# Nanobody mutations at a mixed hydrophobic and charged site on a bacterial phosphohistidine phosphatase

This site on a bacterial phosphohistidine phosphatase posed a problem of mixed chemistry. Leucines and isoleucines lay among glutamates, an arginine and several neutral polar side chains, so a binder had to cover hydrocarbon while paying for any water it stripped from the polar groups nearby. The nanobody variants below were ranked one mutation at a time, each against the best design so far. All the structures and binding effects were predicted by computation, and none was measured.

Target sequence: MKRISLLRHAKSSWDHPGLADFDRPLNQRGRRDAPEMGRRFKARGQIPDLIITSPALRAITTARMAARQMGFPEGNIIEEHALYHANASRILAIVQSLESYAEHVMLIGHNPGFNDLANRLSEARIDNLPTAAVFCVDFDVEDWSDIGTGQGRFVYFDCPKRPFQN

Starting nanobody: EVQLLESGGGEVQPGGSLRLSCAASGFAVSKDLVSWYRQAPGKQREWVSHISVSGDTDYAESVKGRFTISRDNAKNTLYLQMSSLRAEDTAVYYCARIQYGKGGPSNVWGQGTLVTVKP

The two are predicted to dock like this:
């Protein structure tokens, strides 16, 4: 059994003219939402074995804040520049290269690639993966290299605006 | 021991070409996702290209159409053919086998090879 959690970075600020996109920070709502989603992941028992994130400031900050709430060591977060504005095929290639002992990976990155991949993994469909939203899919495989489009079973979707009910 | 050794860097004029090589030992380049990254002065290391086990290639938008990744399985070597080089391509280029392992990041990098494109 392999599990993928796709987490779009939390809401970022557009109020910093002259900053490169890579360096845009979270806004105040994003700084509230990222730890809230981490708390929800912990409460659901959805703590990943691996966290791999785009190194863009908004994504790595989301990863750190969520990890803190989950008790996932921040030093174990993997920054992967290939995830920075990656399309669905690139994200899938990264997933297919994961070592087999990992059972649950959380990827943190950007739309449209994260939304596009979410719509390719199972029969579940979403129009938009919102900021700080998670889309979770299971695969009945032993190796990550066996992950393919359409083969997953949708587990759940959540986002900050959704009421949290265990 | 997994080791990676880059070569082929140097100075070129804008519009010029270079071919980088990465000799691998301790693993087969055909059996992993192998990649090129680069780091310009004062910037973070950025992904440039990879080739998958199945041979599928992918490129950063900034280099697409100008760079070609390939491998020679018999020589256990990864290549990056760079053409139409621009000043913004100046960087130290690294080949990599990135292990996405339990307990934190575990990367194997070469020492890098410097590419300088004169302004």
């Amino acid at each position: 059994m392999k599990r993928i959690s796709l987490l779009r970075h939390a809401k970022s600020s557009w109020d910093h003219p002259g900053l490169a996109d890579f360096d845009r920070p979270l806004n105040q709502r994003g700084r509230r939402d990222a730890p809230e989603m981490g708390r929800r992941f912990k409460a659901r028992g959805q703590i990943p074995d691996l966290i791999i994130t785009s190194p863009a400031l908004r994504a790595i900050t989301t990863a750190r804040m969520a990890a803190r709430q989950m008790g996932f060591p921040e030093g174990n977060i993997i920054e992967e520049h290939a995830l920075y504005h990656a399309n669905a095929s690139r994200i899938l290639a990264i997933v297919q290269s994961l070592e087999s002992y990992a059972e649950h990976v959380m990827l943190i990155g950007h739309n449209p690639g994260f939304n596009d991949l979410a719509n390719r993994l199972s029969e579940a469909r979403i129009d938009n993966l919102p900021t700080a939203a998670v889309f979770c899919v299971d695969f009945d495989v032993e190796d990550w290299s066996d992950i393919g489009t359409g083969q997953g079973r949708f587990v759940y979707f959540d986002c900050p605006k959704r009421p949290f009910q265990n | 021991e997994v080791q990676l050794l880059e070569s082929g860097g140097g100075e070129v004029q804008p519009g010029g070409s270079l071919r980088l090589s990465c000799a691998a030992s301790g693993f087969a380049v055909s059996k992993d996702l192998v990649s090129w990254y680069r780091q310009a002065p004062g910037k973070q290391r950025e992904w440039v290209s990879h080739i998958s086990v199945s041979g599928d290639t992918d490129y950063a938008e900034s280099v697409k159409g100008r760079f070609t990744i390939s491998r020679d399985n018999a020589k256990n070597t990864l290549y990056l053919q760079m053409s139409s080089l621009r000043a913004e391509d100046t960087a130290v280029y690294y080949c990599a086998r990135i292990q996405y392992g339990k307990g934190g990041p575990s990367n194997v990098w070469g020492q890098g090879t410097l590419v300088t494109v004169k302004p």

Residues are numbered sequentially along each chain, without an antibody numbering scheme.

In the starting model, the nanobody's CDR3 placed Y100 among the target's hydrophobic residues, K102 against target Y101 and P105 against target I78. From CDR2, H50 and D58 met target R90, while L33 of CDR1 rested on target S97. The framework took part as well, with Y37 hydrogen bonding to target E80 and W47 lying against target H81, A82 and R90.

## CDR3 at the hydrophobic patch

Round 1 introduced Y100→P, which was predicted to destabilize the complex. The binder's tyrosine had nestled against target I52, I78, E80, I94 and L98 and made a hydrogen bond to E80. The proline variant could not be placed reliably on the target, so its contacts were unknown. Proline has neither the reach nor the hydroxyl of tyrosine, and it also restricts the backbone and removes its NH. Any of these could have contributed.

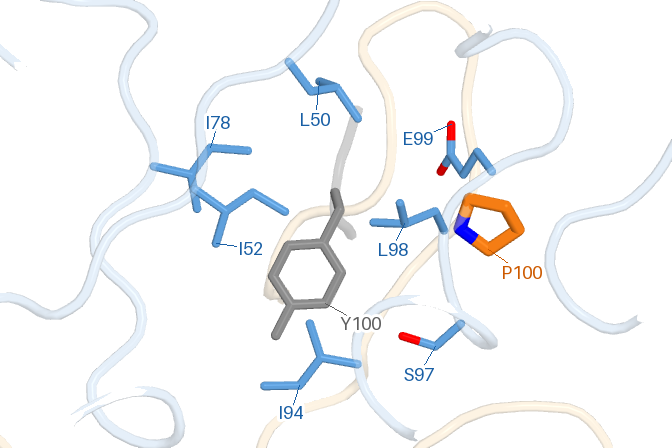
Y100→P laid onto the earlier design's pose, with the old side chain in gray, the new one in orange and target residues, including I52, I78, I94 and L98, in blue. These views use one predicted model apiece and draw its polar contacts as dashes; only those that persist from model to model count as bonds in the text.

In round 2, Y100→F also gave a predicted loss. Phenylalanine kept the aromatic ring and lacked only the hydroxyl, making this a much narrower test. No dependable pose emerged, but the likeliest explanation was the missing hydrogen bond to target E80. Covering a carboxylate with a nonpolar ring can be costly when no donor replaces the displaced water.

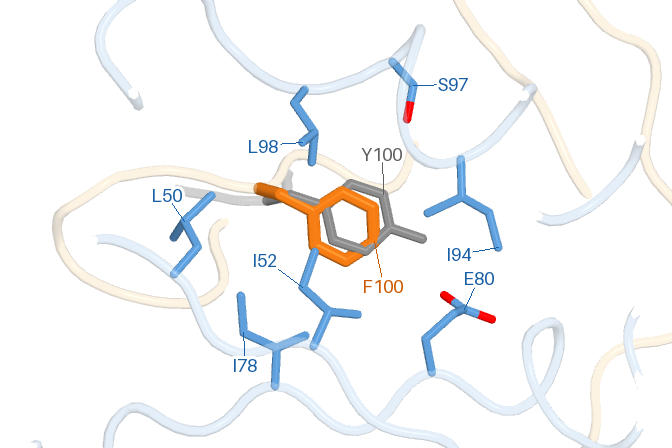
Y100→F beside target I52, I78, E80, I94 and L98.

## Around target R90 and E80

The CDR2 mutation D58→E, in round 3, was predicted to destabilize the complex. The binder's aspartate had lain against target R90 and formed a salt bridge with it, whereas the glutamate variant's placement was uncertain. Since the charge was unchanged, geometry was the probable cause. An extra methylene shifts the carboxylate and adds a rotatable bond that has to be held still on binding.

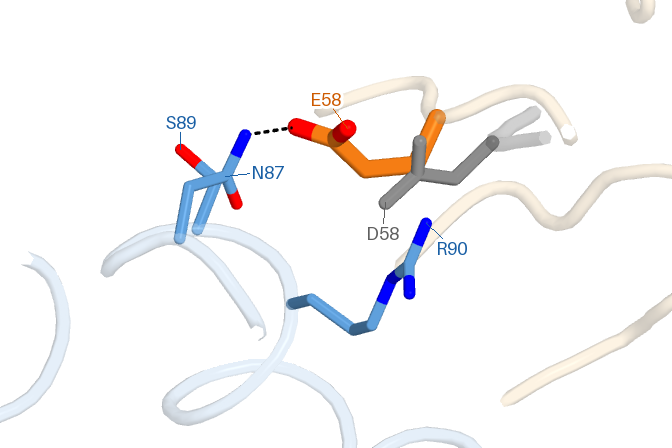
D58→E with target N87, S89 and R90.

Round 4 tried I98→H in CDR3, and the result was a predicted loss. Binder I98 had only grazed target E80, and the histidine variant had no trustworthy pose, so the contacts explained little. Histidine can donate a hydrogen bond to glutamate, but proximity does not guarantee a suitable angle. The branched, nonpolar isoleucine may have mattered more for supporting its own loop.

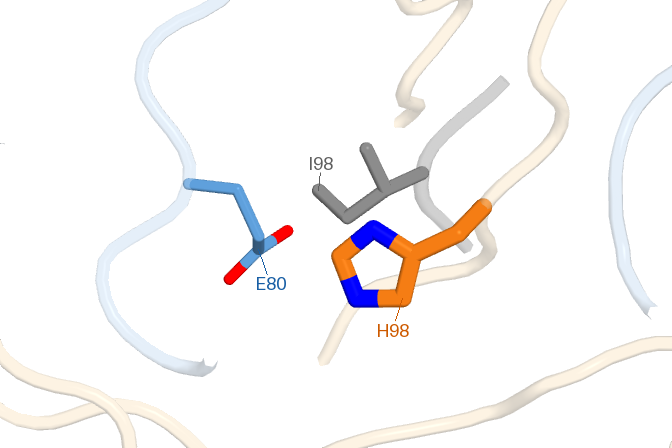
I98→H laid onto the earlier design's pose, next to target E80.

With Y100→W, round 5 produced a predicted loss as well. Tyrosine had combined hydrophobic packing with a hydrogen bond to target E80, and the modelling did not establish where tryptophan would sit. Indole is wider than phenol and carries its donor in a different place, so it plausibly could not do both jobs together. The starting nanobody remained the best design so far.

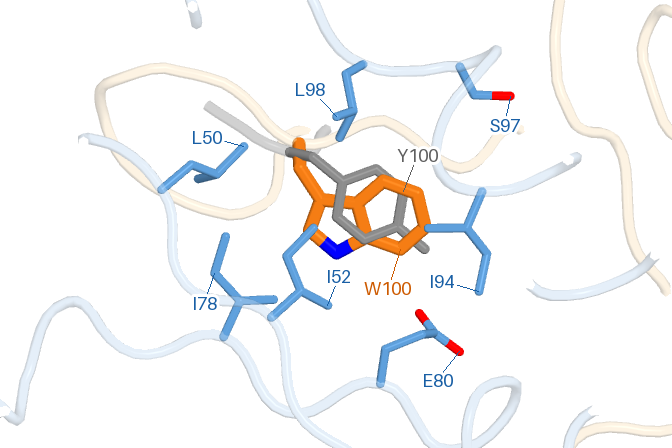
Y100→W among target I52, I78, E80, I94 and L98.

Round 6 made the CDR3 mutation P105→R, which was predicted to stabilize the complex. Proline had rested on target I78, while arginine lay against target E80 and formed a salt bridge with it. A long, positively charged side chain suited this acidic residue at the edge of the hydrophobic patch.

The rest of the interface shifted too. Binder S52 gained packing against target A93, binder V53 did so against target Q96, and binder Y100 gained a backbone-to-backbone hydrogen bond with target S97. In exchange, binder L33 drew away from target S97, and the framework hydrogen bonds from Y37 to target E80 and from W47 to target H81 disappeared. The predicted gain could therefore have reflected the salt bridge, a loop freed from proline's constraint, or both. R105 was carried forward.

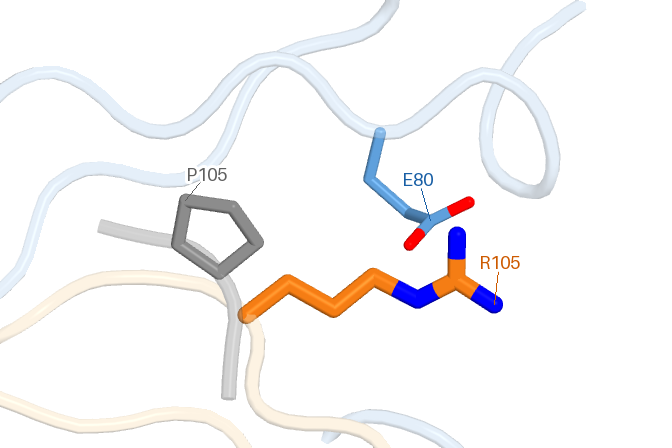
P105→R at target E80, with the old binder laid onto the new pose.

## CDR1 and the CDR3 residues flanking binder Y100

In round 7, L33→R brought a predicted loss relative to the R105 design. By then this CDR1 leucine made only glancing contact with target A93 and S97. The arginine variant did not settle into a reliable pose. Neither of those target residues offered a negative charge, so a bulky cation may have been crowded in without a partner.

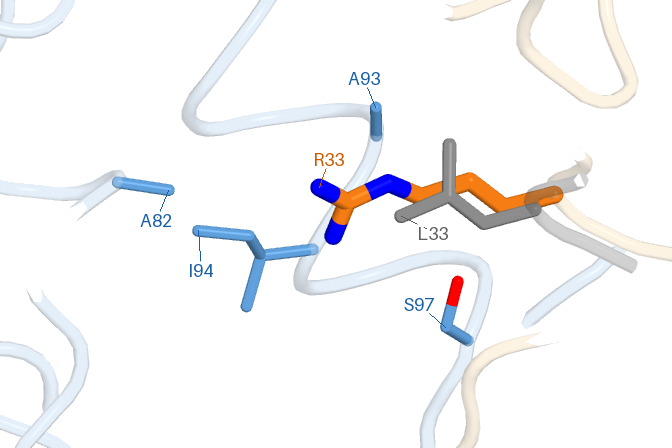
L33→R near target A82, A93, I94 and S97.

I98→Y, in round 8, was predicted to destabilize the complex severely. Binder I98 now just brushed target S97, and the tyrosine variant's binding geometry was unresolved. So slight a contact could not account for so large an effect. Together with the histidine result, it suggested that aromatic rings fitted poorly here, perhaps because they disturbed the shape of CDR3.

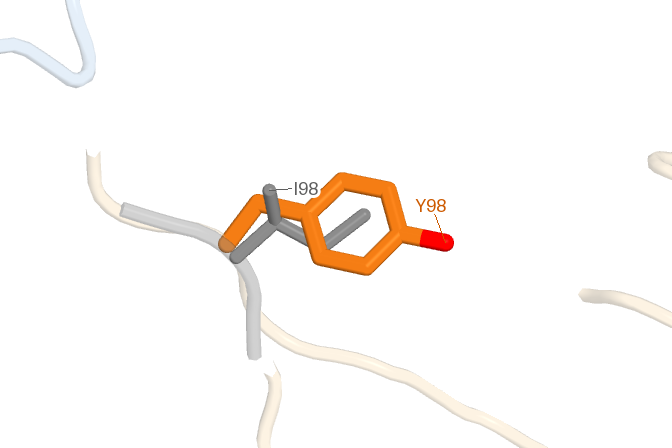
I98→Y, with no target residue close enough to be drawn.

Round 9 tested G101→S and gave a large predicted loss. The binder's glycine had sat lightly against target L50, I78, E99 and Y101, and no credible arrangement was found for serine. Glycine fits where there is no room for a side chain, and it adopts backbone angles that strain other residues. Either property could have mattered directly beside binder Y100.

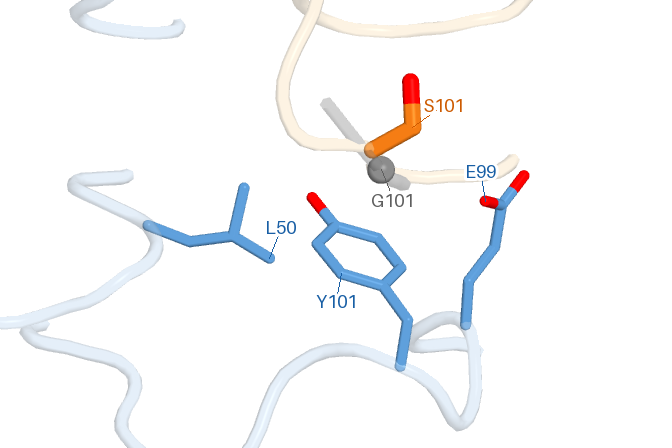
G101→S with target L50, E99 and Y101.

For L33→Y in round 10, the outcome was a predicted loss. Tyrosine packed against target S97, where leucine had only skimmed A93 and S97, so closer contact did not translate into better predicted binding. The contacts left the reason open. As both arginine and tyrosine fared worse than leucine, the position seemed to prefer a moderately sized, nonpolar side chain.

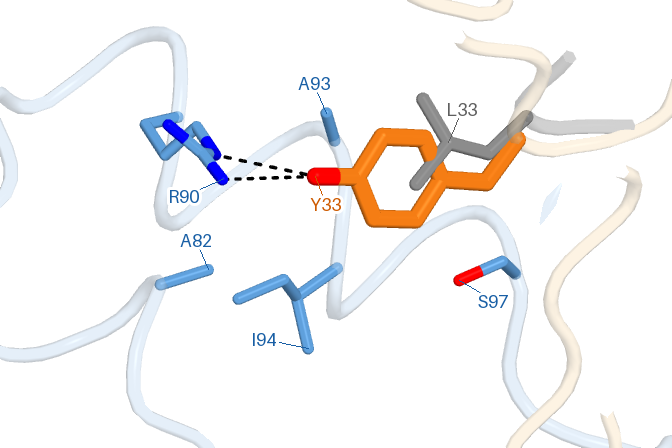
L33→Y beside target A82, R90, A93, I94 and S97.

Round 11 introduced G101→Q, which was predicted to destabilize the complex strongly. The glycine's light contacts with target L50, I78, E99 and Y101 gave way to a model too uncertain to interpret. A short and a long polar side chain had now both been costly, consistent with a need for glycine's small size or backbone freedom. The best design so far still carried only P105→R.

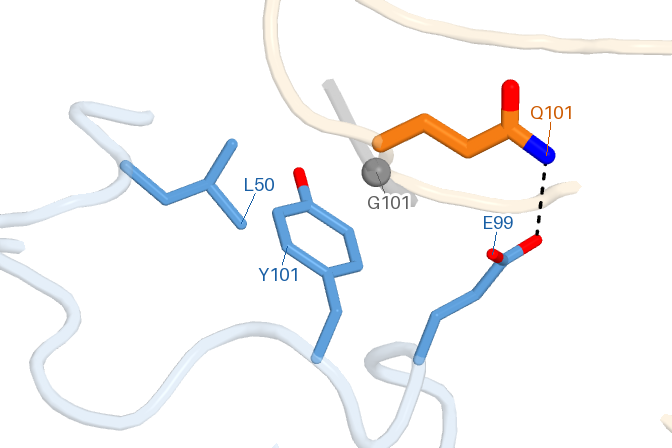
G101→Q near target L50, E99 and Y101.

## CDR2 along the target helix, and the base of CDR3

In round 12, H50→D produced a large predicted gain. Binder H50 had been in only marginal contact with target R90, whereas aspartate formed a salt bridge with it. Binder S54 also picked up a hydrogen bond to target Q96. Arginine's guanidinium group can engage more than one carboxylate, and target R90 now had both D50 and D58 of the binder as partners. Replacing a mostly neutral ring with a compact, complementary charge was the likely source of the improvement. D50 joined R105 in the best design so far.

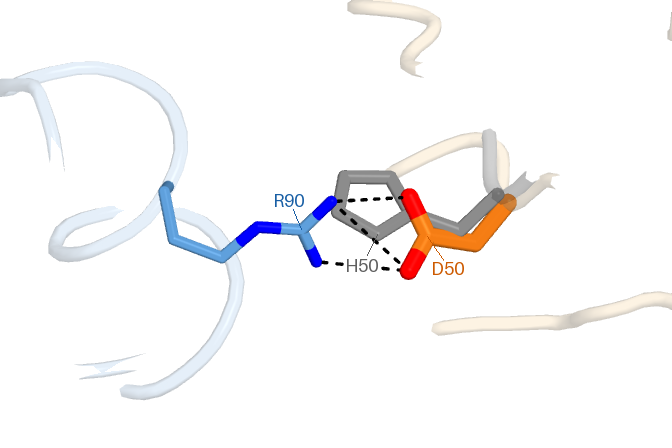
H50→D with target R90.

Round 13, N107→V, left the predicted stability essentially unchanged. Neither asparagine nor valine made a lasting contact with the target from this position near the base of CDR3. That fitted a side chain lying outside the interface, where a switch from polar to nonpolar counted for little. N107 was retained.

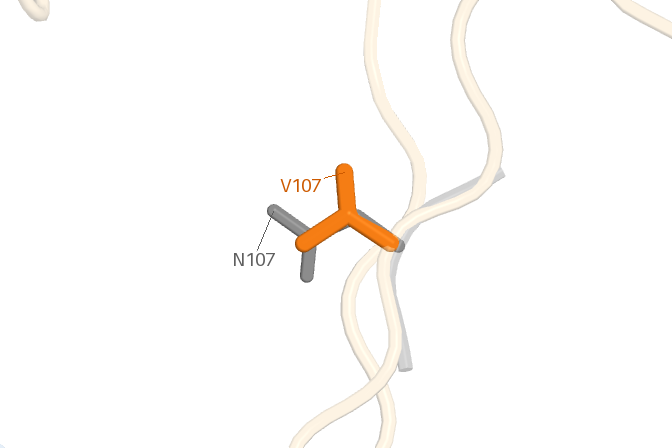
N107→V, with no target residue near enough to appear.

The CDR2 mutation V53→L gave a large predicted loss in round 14. Leucine touched the same target residues as valine, Q96 and S145, but its neighbours' contacts changed. Binder S54 lost its hydrogen bond to target Q96, binder D56 its packing against target S89, and binder D58 its salt bridge with target R90. New packing of binder W47 on target R90 and of binder R105 on target E80 did not make up the difference. The longer side chain probably nudged CDR2 out of register with the helix, at the expense of polar contacts that depend on close spacing.

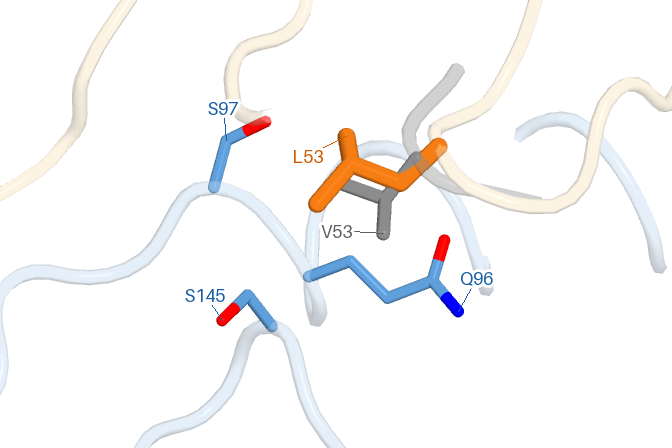
V53→L alongside target Q96, S97 and S145.

## The hydrophobic patch and the CDR1 periphery

In round 15, Y100→S was predicted to destabilize the complex greatly. In the best design so far, this tyrosine packed against target I52, E80, I94, S97 and L98, hydrogen bonded to E80, and made backbone-to-backbone hydrogen bonds with target S97 and E99. The serine variant could not be positioned with any certainty. Serine kept a hydroxyl, but presumably could neither fill the patch nor reach the glutamate. Read alongside proline, phenylalanine and tryptophan, it pointed to a need for both the ring and the hydroxyl at its tip.

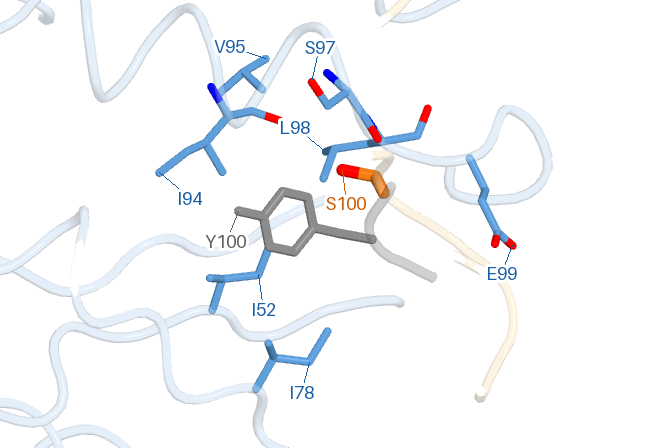
Y100→S laid onto the earlier design's pose, with target I52, I78, I94, S97, L98 and E99.

Round 16 tried D32→N in CDR1, which was predicted to stabilize the complex. Neither residue held a persistent contact with the target, so the contacts did not explain the result. Asparagine removed a negative charge while keeping nearly the same shape. That might have eased longer-range repulsion from acidic target residues or altered the loop's preferred conformation, though both ideas were conjecture. N32 was kept.

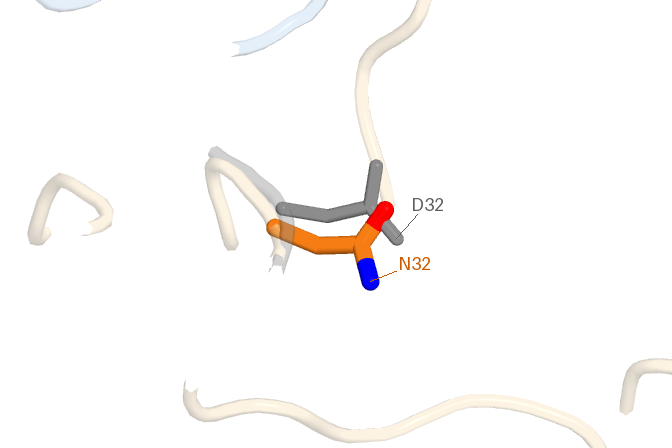
D32→N, with no target residue within drawing range.

## The whole interface

The best design overall carried D32→N/H50→D/P105→R and showed a large predicted gain over the starting nanobody.

Final nanobody: EVQLLESGGGEVQPGGSLRLSCAASGFAVSKNLVSWYRQAPGKQREWVSDISVSGDTDYAESVKGRFTISRDNAKNTLYLQMSSLRAEDTAVYYCARIQYGKGGRSNVWGQGTLVTVKP

Its interface was modelled with confidence and ran through the CDRs. CDR2 followed the target helix from S89 to Q96, CDR3 covered the hydrophobic patch and the adjoining loop, and K31 of CDR1 leaned on target S145.

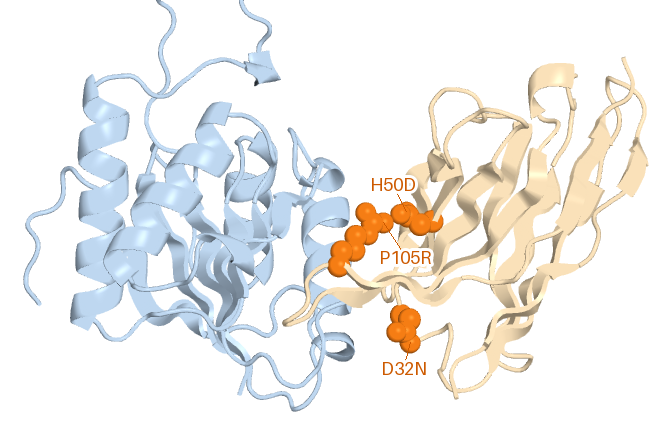
The whole final complex, with the target in pale blue, the binder in pale orange and the side chains changed by D32→N/H50→D/P105→R as orange spheres.

For this target, the predictions favored a binder with tyrosine at position 100, its ring on target I52, I94 and L98 and its hydroxyl paired with target E80. They also favored complementary charges: arginine at binder position 105 for target E80, and short acidic side chains at binder positions 50 and 58 for target R90. Along the helix, compact valine at binder position 53 went with intact polar contacts from S54 and D58. At binder positions with little or no direct contact, the preferred residues were glycine at 101, aliphatic side chains at 33 and 98, and neutral asparagine at 32.

The predictions argued against replacing binder Y100, even with another aromatic residue, and against adding a side chain at position 101, a ring at 98 or a bulky polar residue at 33. They also disfavored lengthening the side chains at binder positions 53 and 58, where a single extra carbon was enough for a predicted loss.